A tryptophan on a β-strand, with a tyrosine and a phenylalanine on nearby strands, marks the binding site on this DUF695 domain-containing protein from Bacteroidota. The binder is a 68-residue miniprotein that meets it with two helices.

Target sequence: MTDDRYTYLKVPEEHYYEFYSEGPKGVIKKVVRYSLVEELPYKIYNLGFGDWDDKYQDVDDLVNSNNDDRQKVLGTVADTVIDFLNNHPHAAVFAKGSTAARTRLYQMNILAYWKEITEASYLVQGYLNEDWQPFEKGINFEAFIIRKKF

Starting binder: MKKEKRELEREFKRLVILKDFFMQFFDEELEKVKDEEDREEIKKQKREVKERFQKKMSKVLKKLKELE

Computed backbone of the complex, before any changes:
């Protein structure tokens, strides 16, 4: 494992991952949470990612403080997606950012990990113009589904 | 905008997008399946899933109206 990822703490029963970003802004707690949003015909979990908000005891996915570590953070998030899907092989992960900019970050992450995703037999689909299609480089999708082949 | 309102708006959009996903999933299954009984079962499942999403969407819309 390279130094381009943070080490995360995992709470498997709660579908919850946390790690600590370190940089010019100090130490910032980041959280990735997988929330069940649909069970039939198969389970879909929403990917929630952002800074932890101590006041509300919840992740604030409108806030993703940039601590001069964007790629390291994105790599860490990708690691959690792979871990989650390996432990939930009959589920899918739905990813849509709280803003268009955050959705682009998910898209960049999929591209950066494309080789690992396809070699692990994951399928990635993108949503655009009321239609789901296979993920393609160069298309700006509104949302993504990532899942293992059934 | 209140955090609660934004989260409900995001939930509604997610429901629409996922409804489209499952509708397309069932349409693709119907293209593969030829047996009449199996096809009717898939159509039934498609209707049930569509109705479930419509109910969830209506519930979110009601909550959004209560915040106005």
């Amino acid at each position: 494992m390279t130094d381009d990822r943070y080490t995360y703490l995992k709470v498997p029963e709660e579908h919850y991952y946390e790690f600590y970003s370190e940089g010019p802004k100090g130490v910032i707690k980041k959280v990735v949470r997988y929330s069940l949003v649909e069970e039939l015909p198969y389970k879909i979990y929403n990917l929630g990612f952002g800074d932890w908000d101590d006041k509300y005891q919840d992740v604030d996915d409108l806030v993703n403080s940039n601590n001069d570590d964007r790629q390291k953070v994105l790599g860490t998030v990708a690691d959690t997606v792979i871990d989650f899907l390996n432990n939930h092989p009959h589920a899918a992960v739905f990813a849509k950012g709280s803003t268009a900019a955050r959705t682009r970050l998910y898209q960049m992450n999929i591209l950066a990990y494309w080789k690992e995703i396809t070699e692990a037999s994951y399928l990635v689909q993108g949503y655009l113009n009321e239609d789901w299609q296979p993920f393609e480089k160069g298309i700006n999708f509104e949302a993504f589904i990532i899942r293992k082949k059934f | 905008m209140k955090k609660e309102k934004r989260e409900l708006e995001r939930e509604f959009k997610r429901l629409v997008i996922l409804k489209d996903f499952f509708m397309q999933f069932f349409d693709e299954e119907l293209e593969k399946v030829k047996d009449e009984e199996d096809r009717e079962e898939i159509k039934k499942q498609k209707r049930e899933v569509k109705e479930r999403f419509q109910k969830k969407m209506s519930k979110v819309l009601k909550k959004l109206k209560e915040l106005e």

All structures and outcomes here are computed, with each verdict resting on a predicted interface and none on a laboratory measurement.

At the start, the binder's first helix lays I17, L18, F21 and F22 across a largely nonpolar target surface that includes W132, Y127, F94, I44 and I145. From the second helix, R52 and K56 form salt bridges with target E38. Each design below alters the best design so far and is compared with it.

## Design 1

With Q24E and F25Y, predicted binding is about the same. E24 keeps the hydrogen bond to the backbone of target W132 but puts a negative charge near target D131. Y25 rests on target P41 and Y42 as phenylalanine does. Neither change is kept.

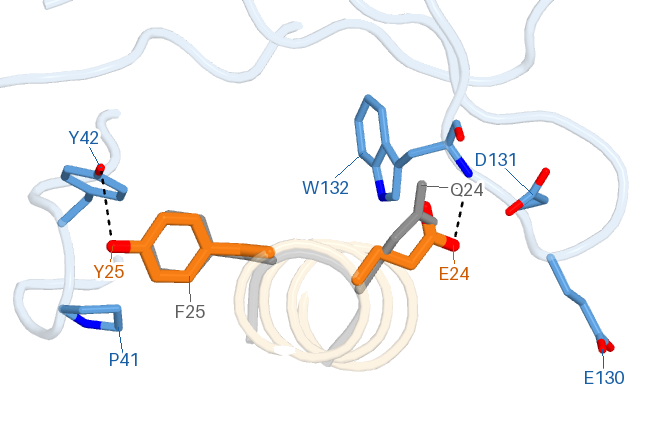
Q24E and F25Y near target P41, Y42, D131 and W132, with old side chains gray, new ones orange and target residues blue. Each close-up shows one of several predicted models, with close polar atoms joined by dashes; only those that persist from model to model count as bonds in the text.

## Design 2

F22Y and Q24M leave the modelled interface no better or worse. Y22 preserves the ring's packing and adds a hydrogen bond to the backbone of target Y42. M24 gives up the bond to target W132, though it packs there and on Q125. Gain and loss may cancel, and the starting design stays.

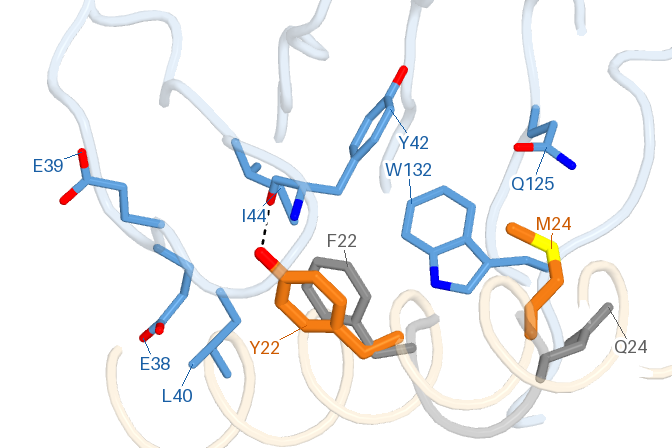
F22Y and Q24M beside target Y42, Q125 and W132.

## Design 3

Combining D20N with F22L makes little difference to predicted binding. N20 trades a hydrogen bond to target Y127 for one to the backbone of E130. The smaller L22 holds target E38 and I44 but no longer reaches L40, P41 or Y42. Both changes are dropped.

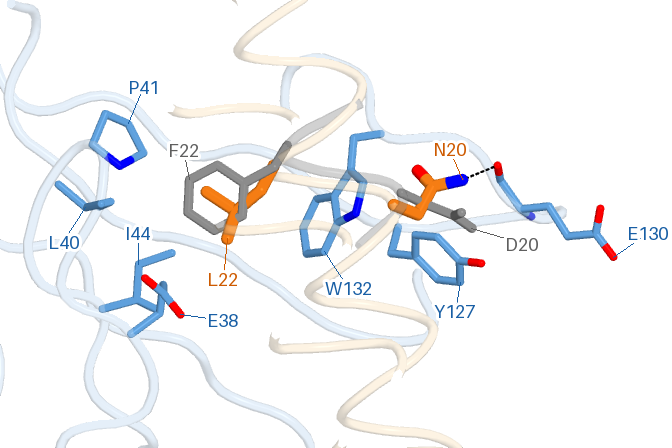
D20N and F22L with target E38, I44, Y127 and E130.

## Design 4

After I17M, L30I and R52M, the modelled interface holds level. M17 keeps most of isoleucine's packing, and position 30 has no lasting target contact either way. M52 cannot form the salt bridge to target E38, which suggests that this bridge is dispensable here. Nothing is carried forward.

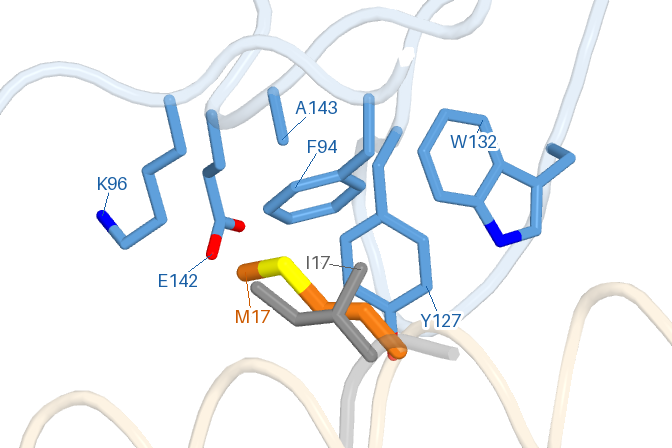
I17M among target F94, K96, Y127 and A143.

## Design 5

L18M and F21I yield similar predicted binding. M18 leaves target I44 for V37 and N46 while staying on F94, and I21 exchanges target Y42 for I44. The whole binder also shifts, making the individual effects hard to read. The starting design remains.

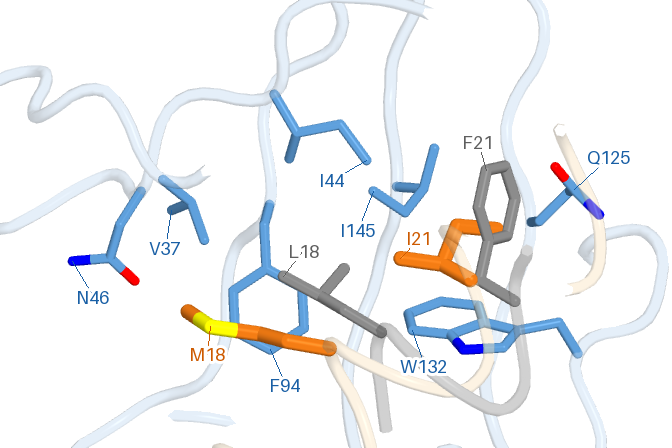
L18M and F21I against target V37, I44, F94 and W132.

## Design 6

The changes I17A, K44R and R52M have no clear effect on the modelled interface. Alanine loses the packing on target K96, W132 and A143, but keeps the backbone hydrogen bond to W132, which needs no particular side chain. Binder R44 makes no sustained contact, and M52 again forfeits the salt bridge. None is kept.

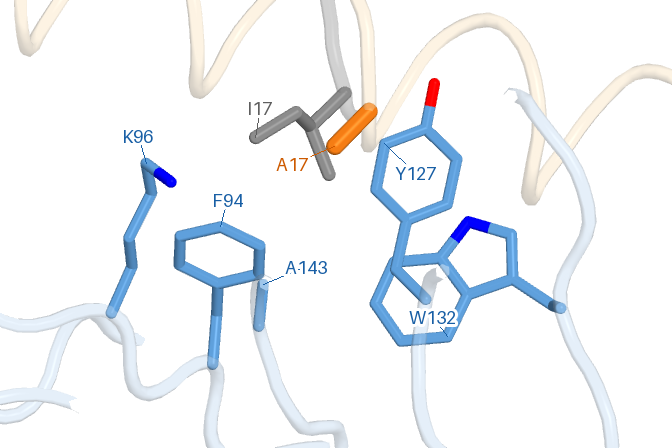
I17A facing target F94, Y127 and W132.

## Design 7

Predicted binding is weaker with F21Y, F22M and R52P. Y21 gains hydrogen bonds to target Y42 and Q125, but M22 covers less surface than phenylalanine, and both salt bridges to target E38 disappear. Proline lacks the backbone NH that a helix needs, so a disturbed second helix is a plausible cause. The set is discarded.

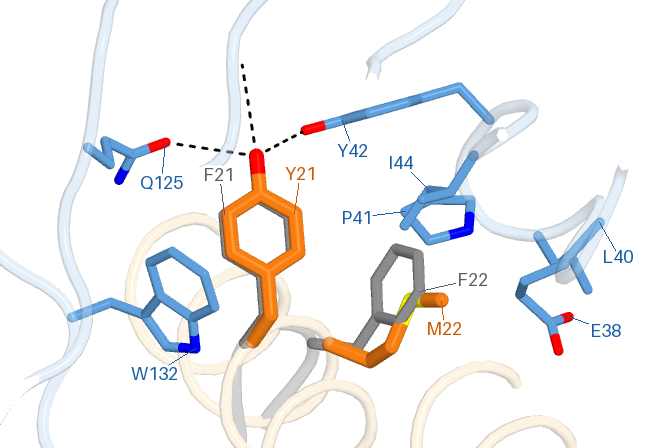
F21Y and F22M near target E38, Y42, I44 and Q125.

## Design 8

Under L18Y and R52F, the modelled interface deteriorates sharply. Y18 touches target V37 and F94 but loses I44, and binder R14 comes off F94. F52 packs on target E38 without pairing with its charge. Since R52M is tolerated, the bulk of a new ring, perhaps at 18, is a likelier cause than the lost charge. Both are rejected.

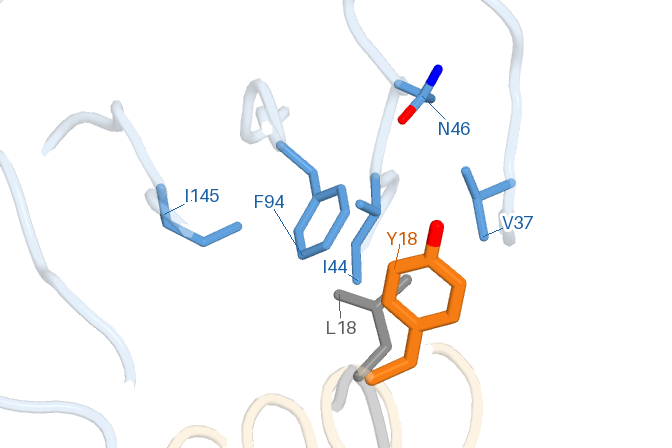
L18Y beside target V37, I44 and F94.

## Design 9

F25H with K56E leaves predicted binding essentially unchanged. H25 only grazes target P41 and Y42, and the charge reversal at 56 ends that residue's salt bridge with target E38. Neither contact seems essential in this setting, and the starting design stands.

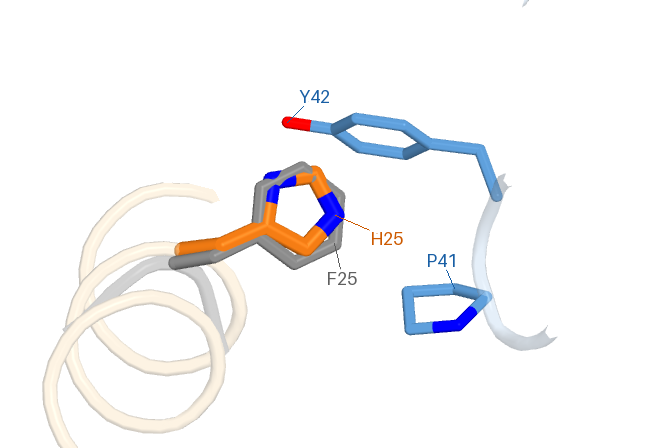
F25H next to target P41 and Y42.

## Design 10

With K3R, F21W and F25M, the modelled interface improves. W21 retains the packing on target Y42, W132 and I145, adds I44, and hydrogen-bonds to Q125. Tryptophan suits such a spot, offering a broad nonpolar face with a donor on its edge. R3 settles on target Y56, while M25 only brushes P41. W21 is the likeliest contributor, though it is not isolated. All three changes enter the best design so far.

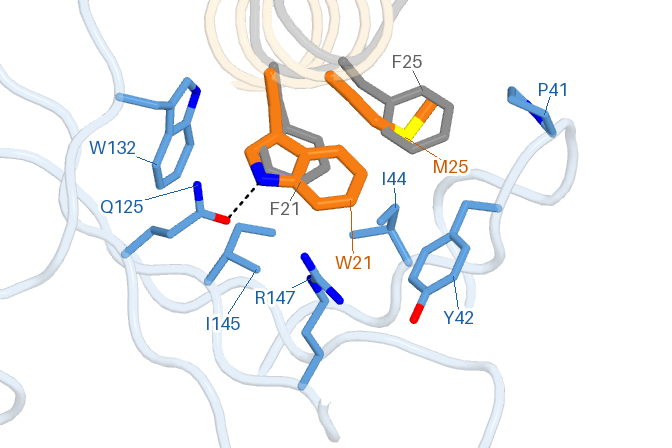
F21W and F25M with target P41, I44, Q125, W132 and I145.

## Design 11

I17A and F26Y bring no real shift in predicted binding. A17 again keeps target F94, Y127 and the backbone bond to W132, while Y26, like phenylalanine, hardly meets target P41. Position 17 appears to need less bulk than its contacts suggest. Neither change is adopted.

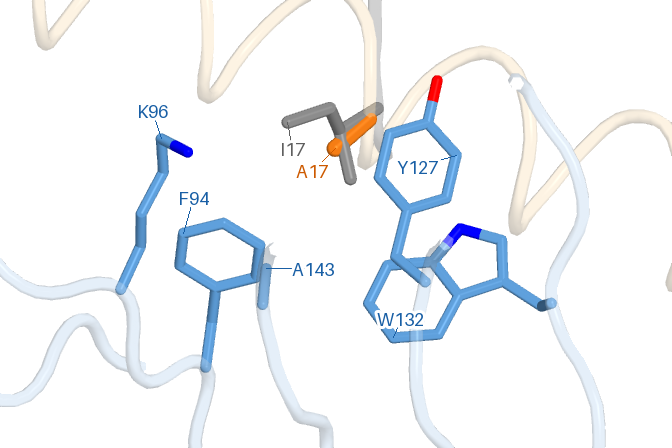
I17A near target F94, K96, Y127 and W132.

## Design 12

The modelled interface is about equal after R6H and R10D. Reversing the charge at 10 switches its salt bridge from target D61 to K96, and H6 hydrogen-bonds to the backbone of target S98. This edge of the site apparently accommodates either charge. The best design so far is unchanged.

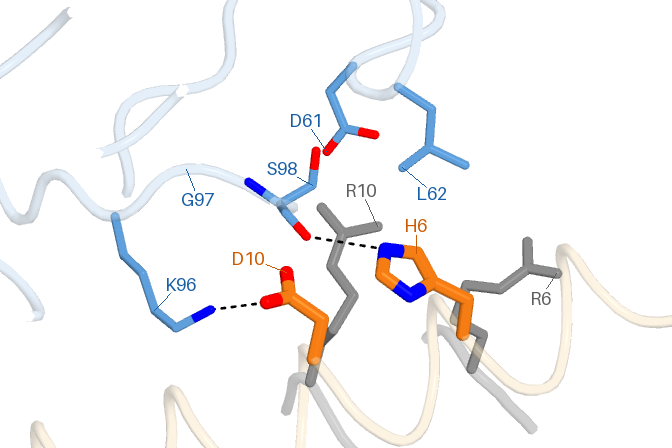
R6H and R10D by target D61, K96 and S98.

## Design 13

R14K and L18M make predicted binding stronger. K14 leaves target V37, hydrogen-bonds to N46 and packs on F94 and K96. The flexible M18 picks up V37 while keeping I44 and F94, so the two may share this surface more efficiently. L18M gave no gain alongside F21I, so its value may depend on its neighbours. Both changes are carried forward.

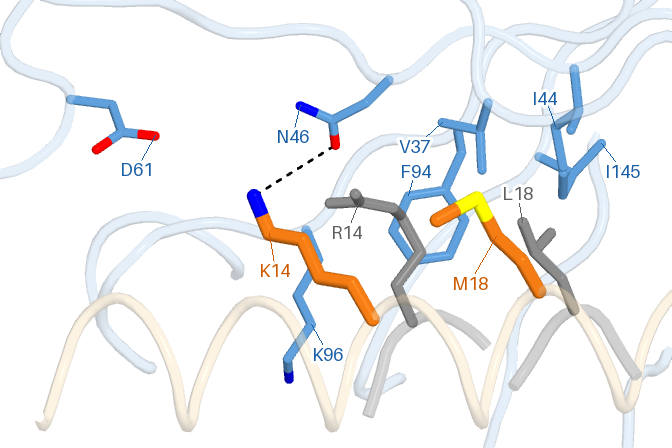
R14K and L18M among target V37, I44, N46, F94 and K96.

## Design 14

W21Y together with F53L makes predicted binding much weaker. Y21 still hydrogen-bonds to target Q125 and adds a bond to Y42, but loses A92, R147 and F150, which tryptophan reaches by this stage. L53 lets go of target V37 and scarcely touches E38. Lost packing at either position could explain the fall, and both larger rings stay.

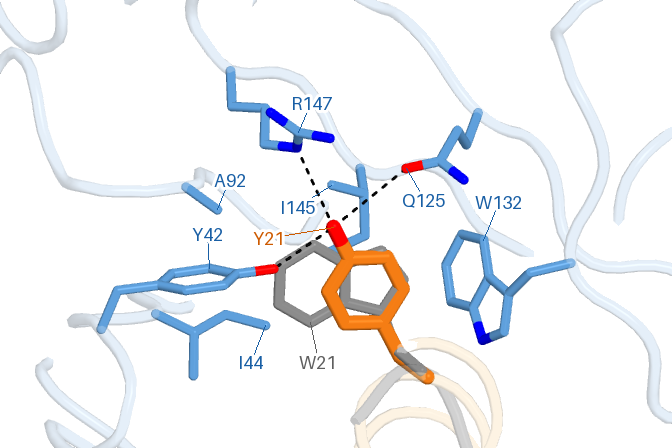
W21Y with target Y42, A92, Q125, W132 and R147.

## Design 15

For K2E and R10Q, the modelled interface stays much as it is. Position 2 makes no lasting contact before or after. Q10 leaves target L62 but stays on S98 and hydrogen-bonds to its backbone, another sign that position 10 needs no positive charge. Neither is retained.

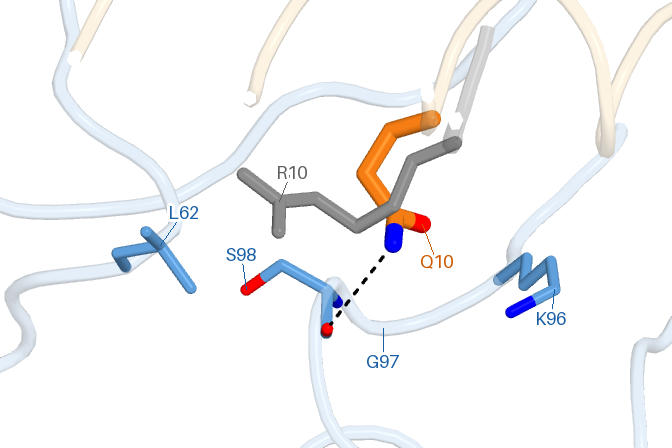
R10Q beside target L62 and S98.

## Design 16

Predicted binding is stronger with R3Q and F26L. Q3 packs on target L62, whereas arginine only skims D60, and L26 keeps the contact with target P41. Elsewhere, binder Q24 gains a hydrogen bond to target D131, W21 regains Y42, and M25 takes over R147 from W21. The benefit may lie in this resettling, since the direct contacts explain little. This becomes the best design so far.

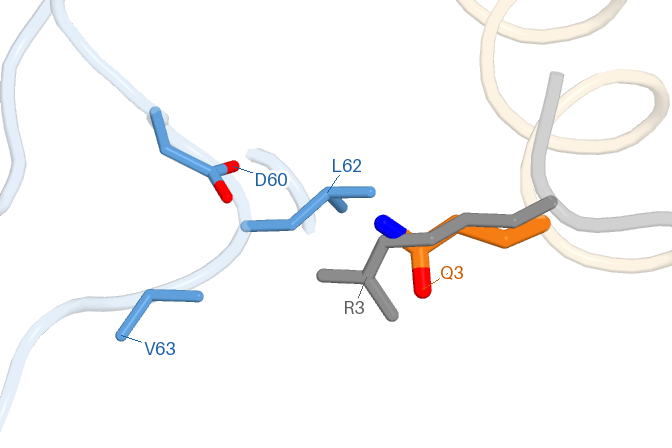
R3Q near target D60 and L62.

## Design 17

The modelled interface deteriorates with F22M and K56V. M22 loses target P41 and I44. V56 loses the salt bridge to target E38 and both the packing and the backbone hydrogen bond at V37. Smaller losses at these positions were tolerated earlier, so the cost may come from thinning both together. F22 and K56 stay.

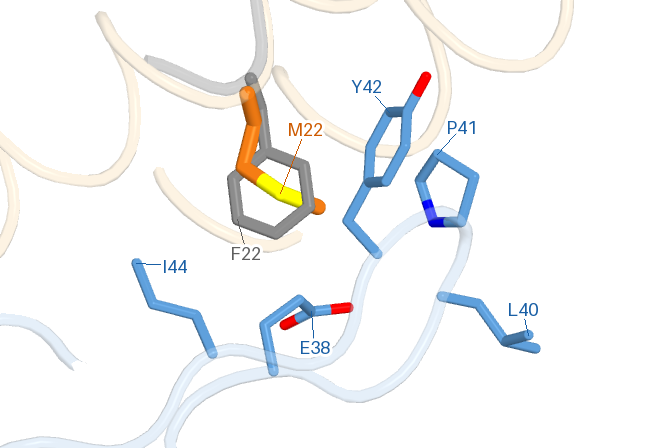
F22M against target E38, P41, Y42 and I44.

## Design 18

E7L, D20R and E29L give weaker predicted binding. L7 removes a like charge near target D60, and L29 has no steady partner. R20 replaces the hydrogen bond to target Y127 with one to the backbone of E130, while binder W21 slips off target A92 and F150. N20 made the same bond exchange without harm, so arginine's size or charge may be unsettling W21. The changes are set aside.

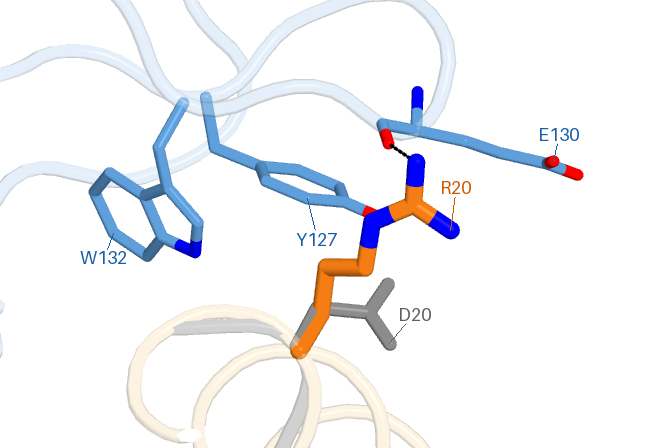
D20R with target Y127, E130 and W132.

## Design 19

With R52H and F53P, the modelled interface deteriorates greatly. Both positions lose steady contact, giving up the salt bridge to target E38, the backbone bond to L40 and the packing on V37. Proline probably distorts the helix as well as removing a useful ring. Neither change is kept.

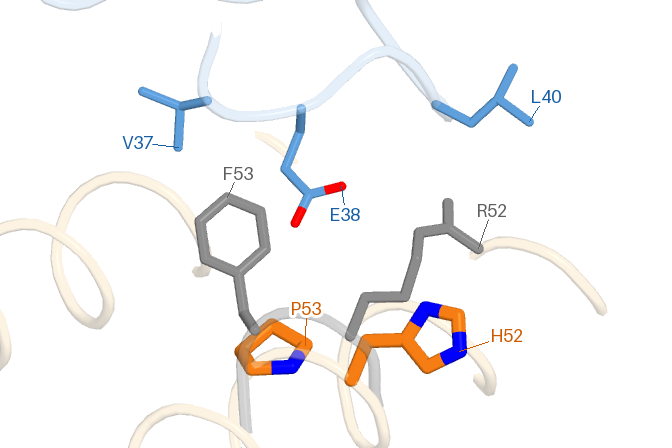
R52H and F53P near target V37, E38 and L40.

## The final design

The best overall is design 16, which differs from the start by K3Q, R14K, L18M, F21W, F25M and F26L. Its predicted binding is far stronger than the starting design's, and its interface is modelled with confidence.

Final binder: MKQEKRELEREFKKLVIMKDWFMQMLDEELEKVKDEEDREEIKKQKREVKERFQKKMSKVLKKLKELE

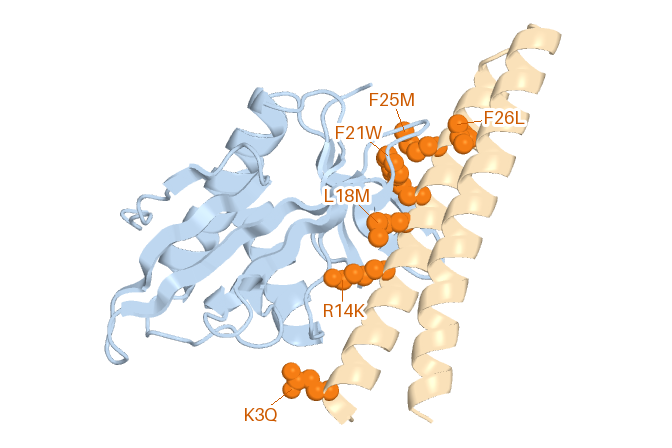
The final complex, with the target pale blue, the binder pale orange and side chains that differ from the start as orange spheres.

The predictions favor a large aromatic at binder position 21, with tryptophan spanning target Y42, I44, A92, W132, I145 and F150 and bonding to Q125. They favor lysine at 14 paired with methionine at 18 over target V37, I44, N46 and F94. Position 22 is best left aromatic against target P41, Y42 and I44. On the second helix, F53 and the basic R52 and K56 cover target V37 and E38, although either salt bridge could be given up in the starting design.

Position 17 keeps its backbone bond to target W132 with small or medium nonpolar side chains, and position 10 accepts varied polar ones. At the edges, the favored design has glutamine at 3, methionine at 25 and leucine at 26.

The predictions argue against proline at 52 or 53, rings at 18 and 52 together, and shrinking 21 with 53 or 22 with 56. Arginine at 20 is also suspect. Each of these warnings comes from combined changes, so the responsible residue remains an inference.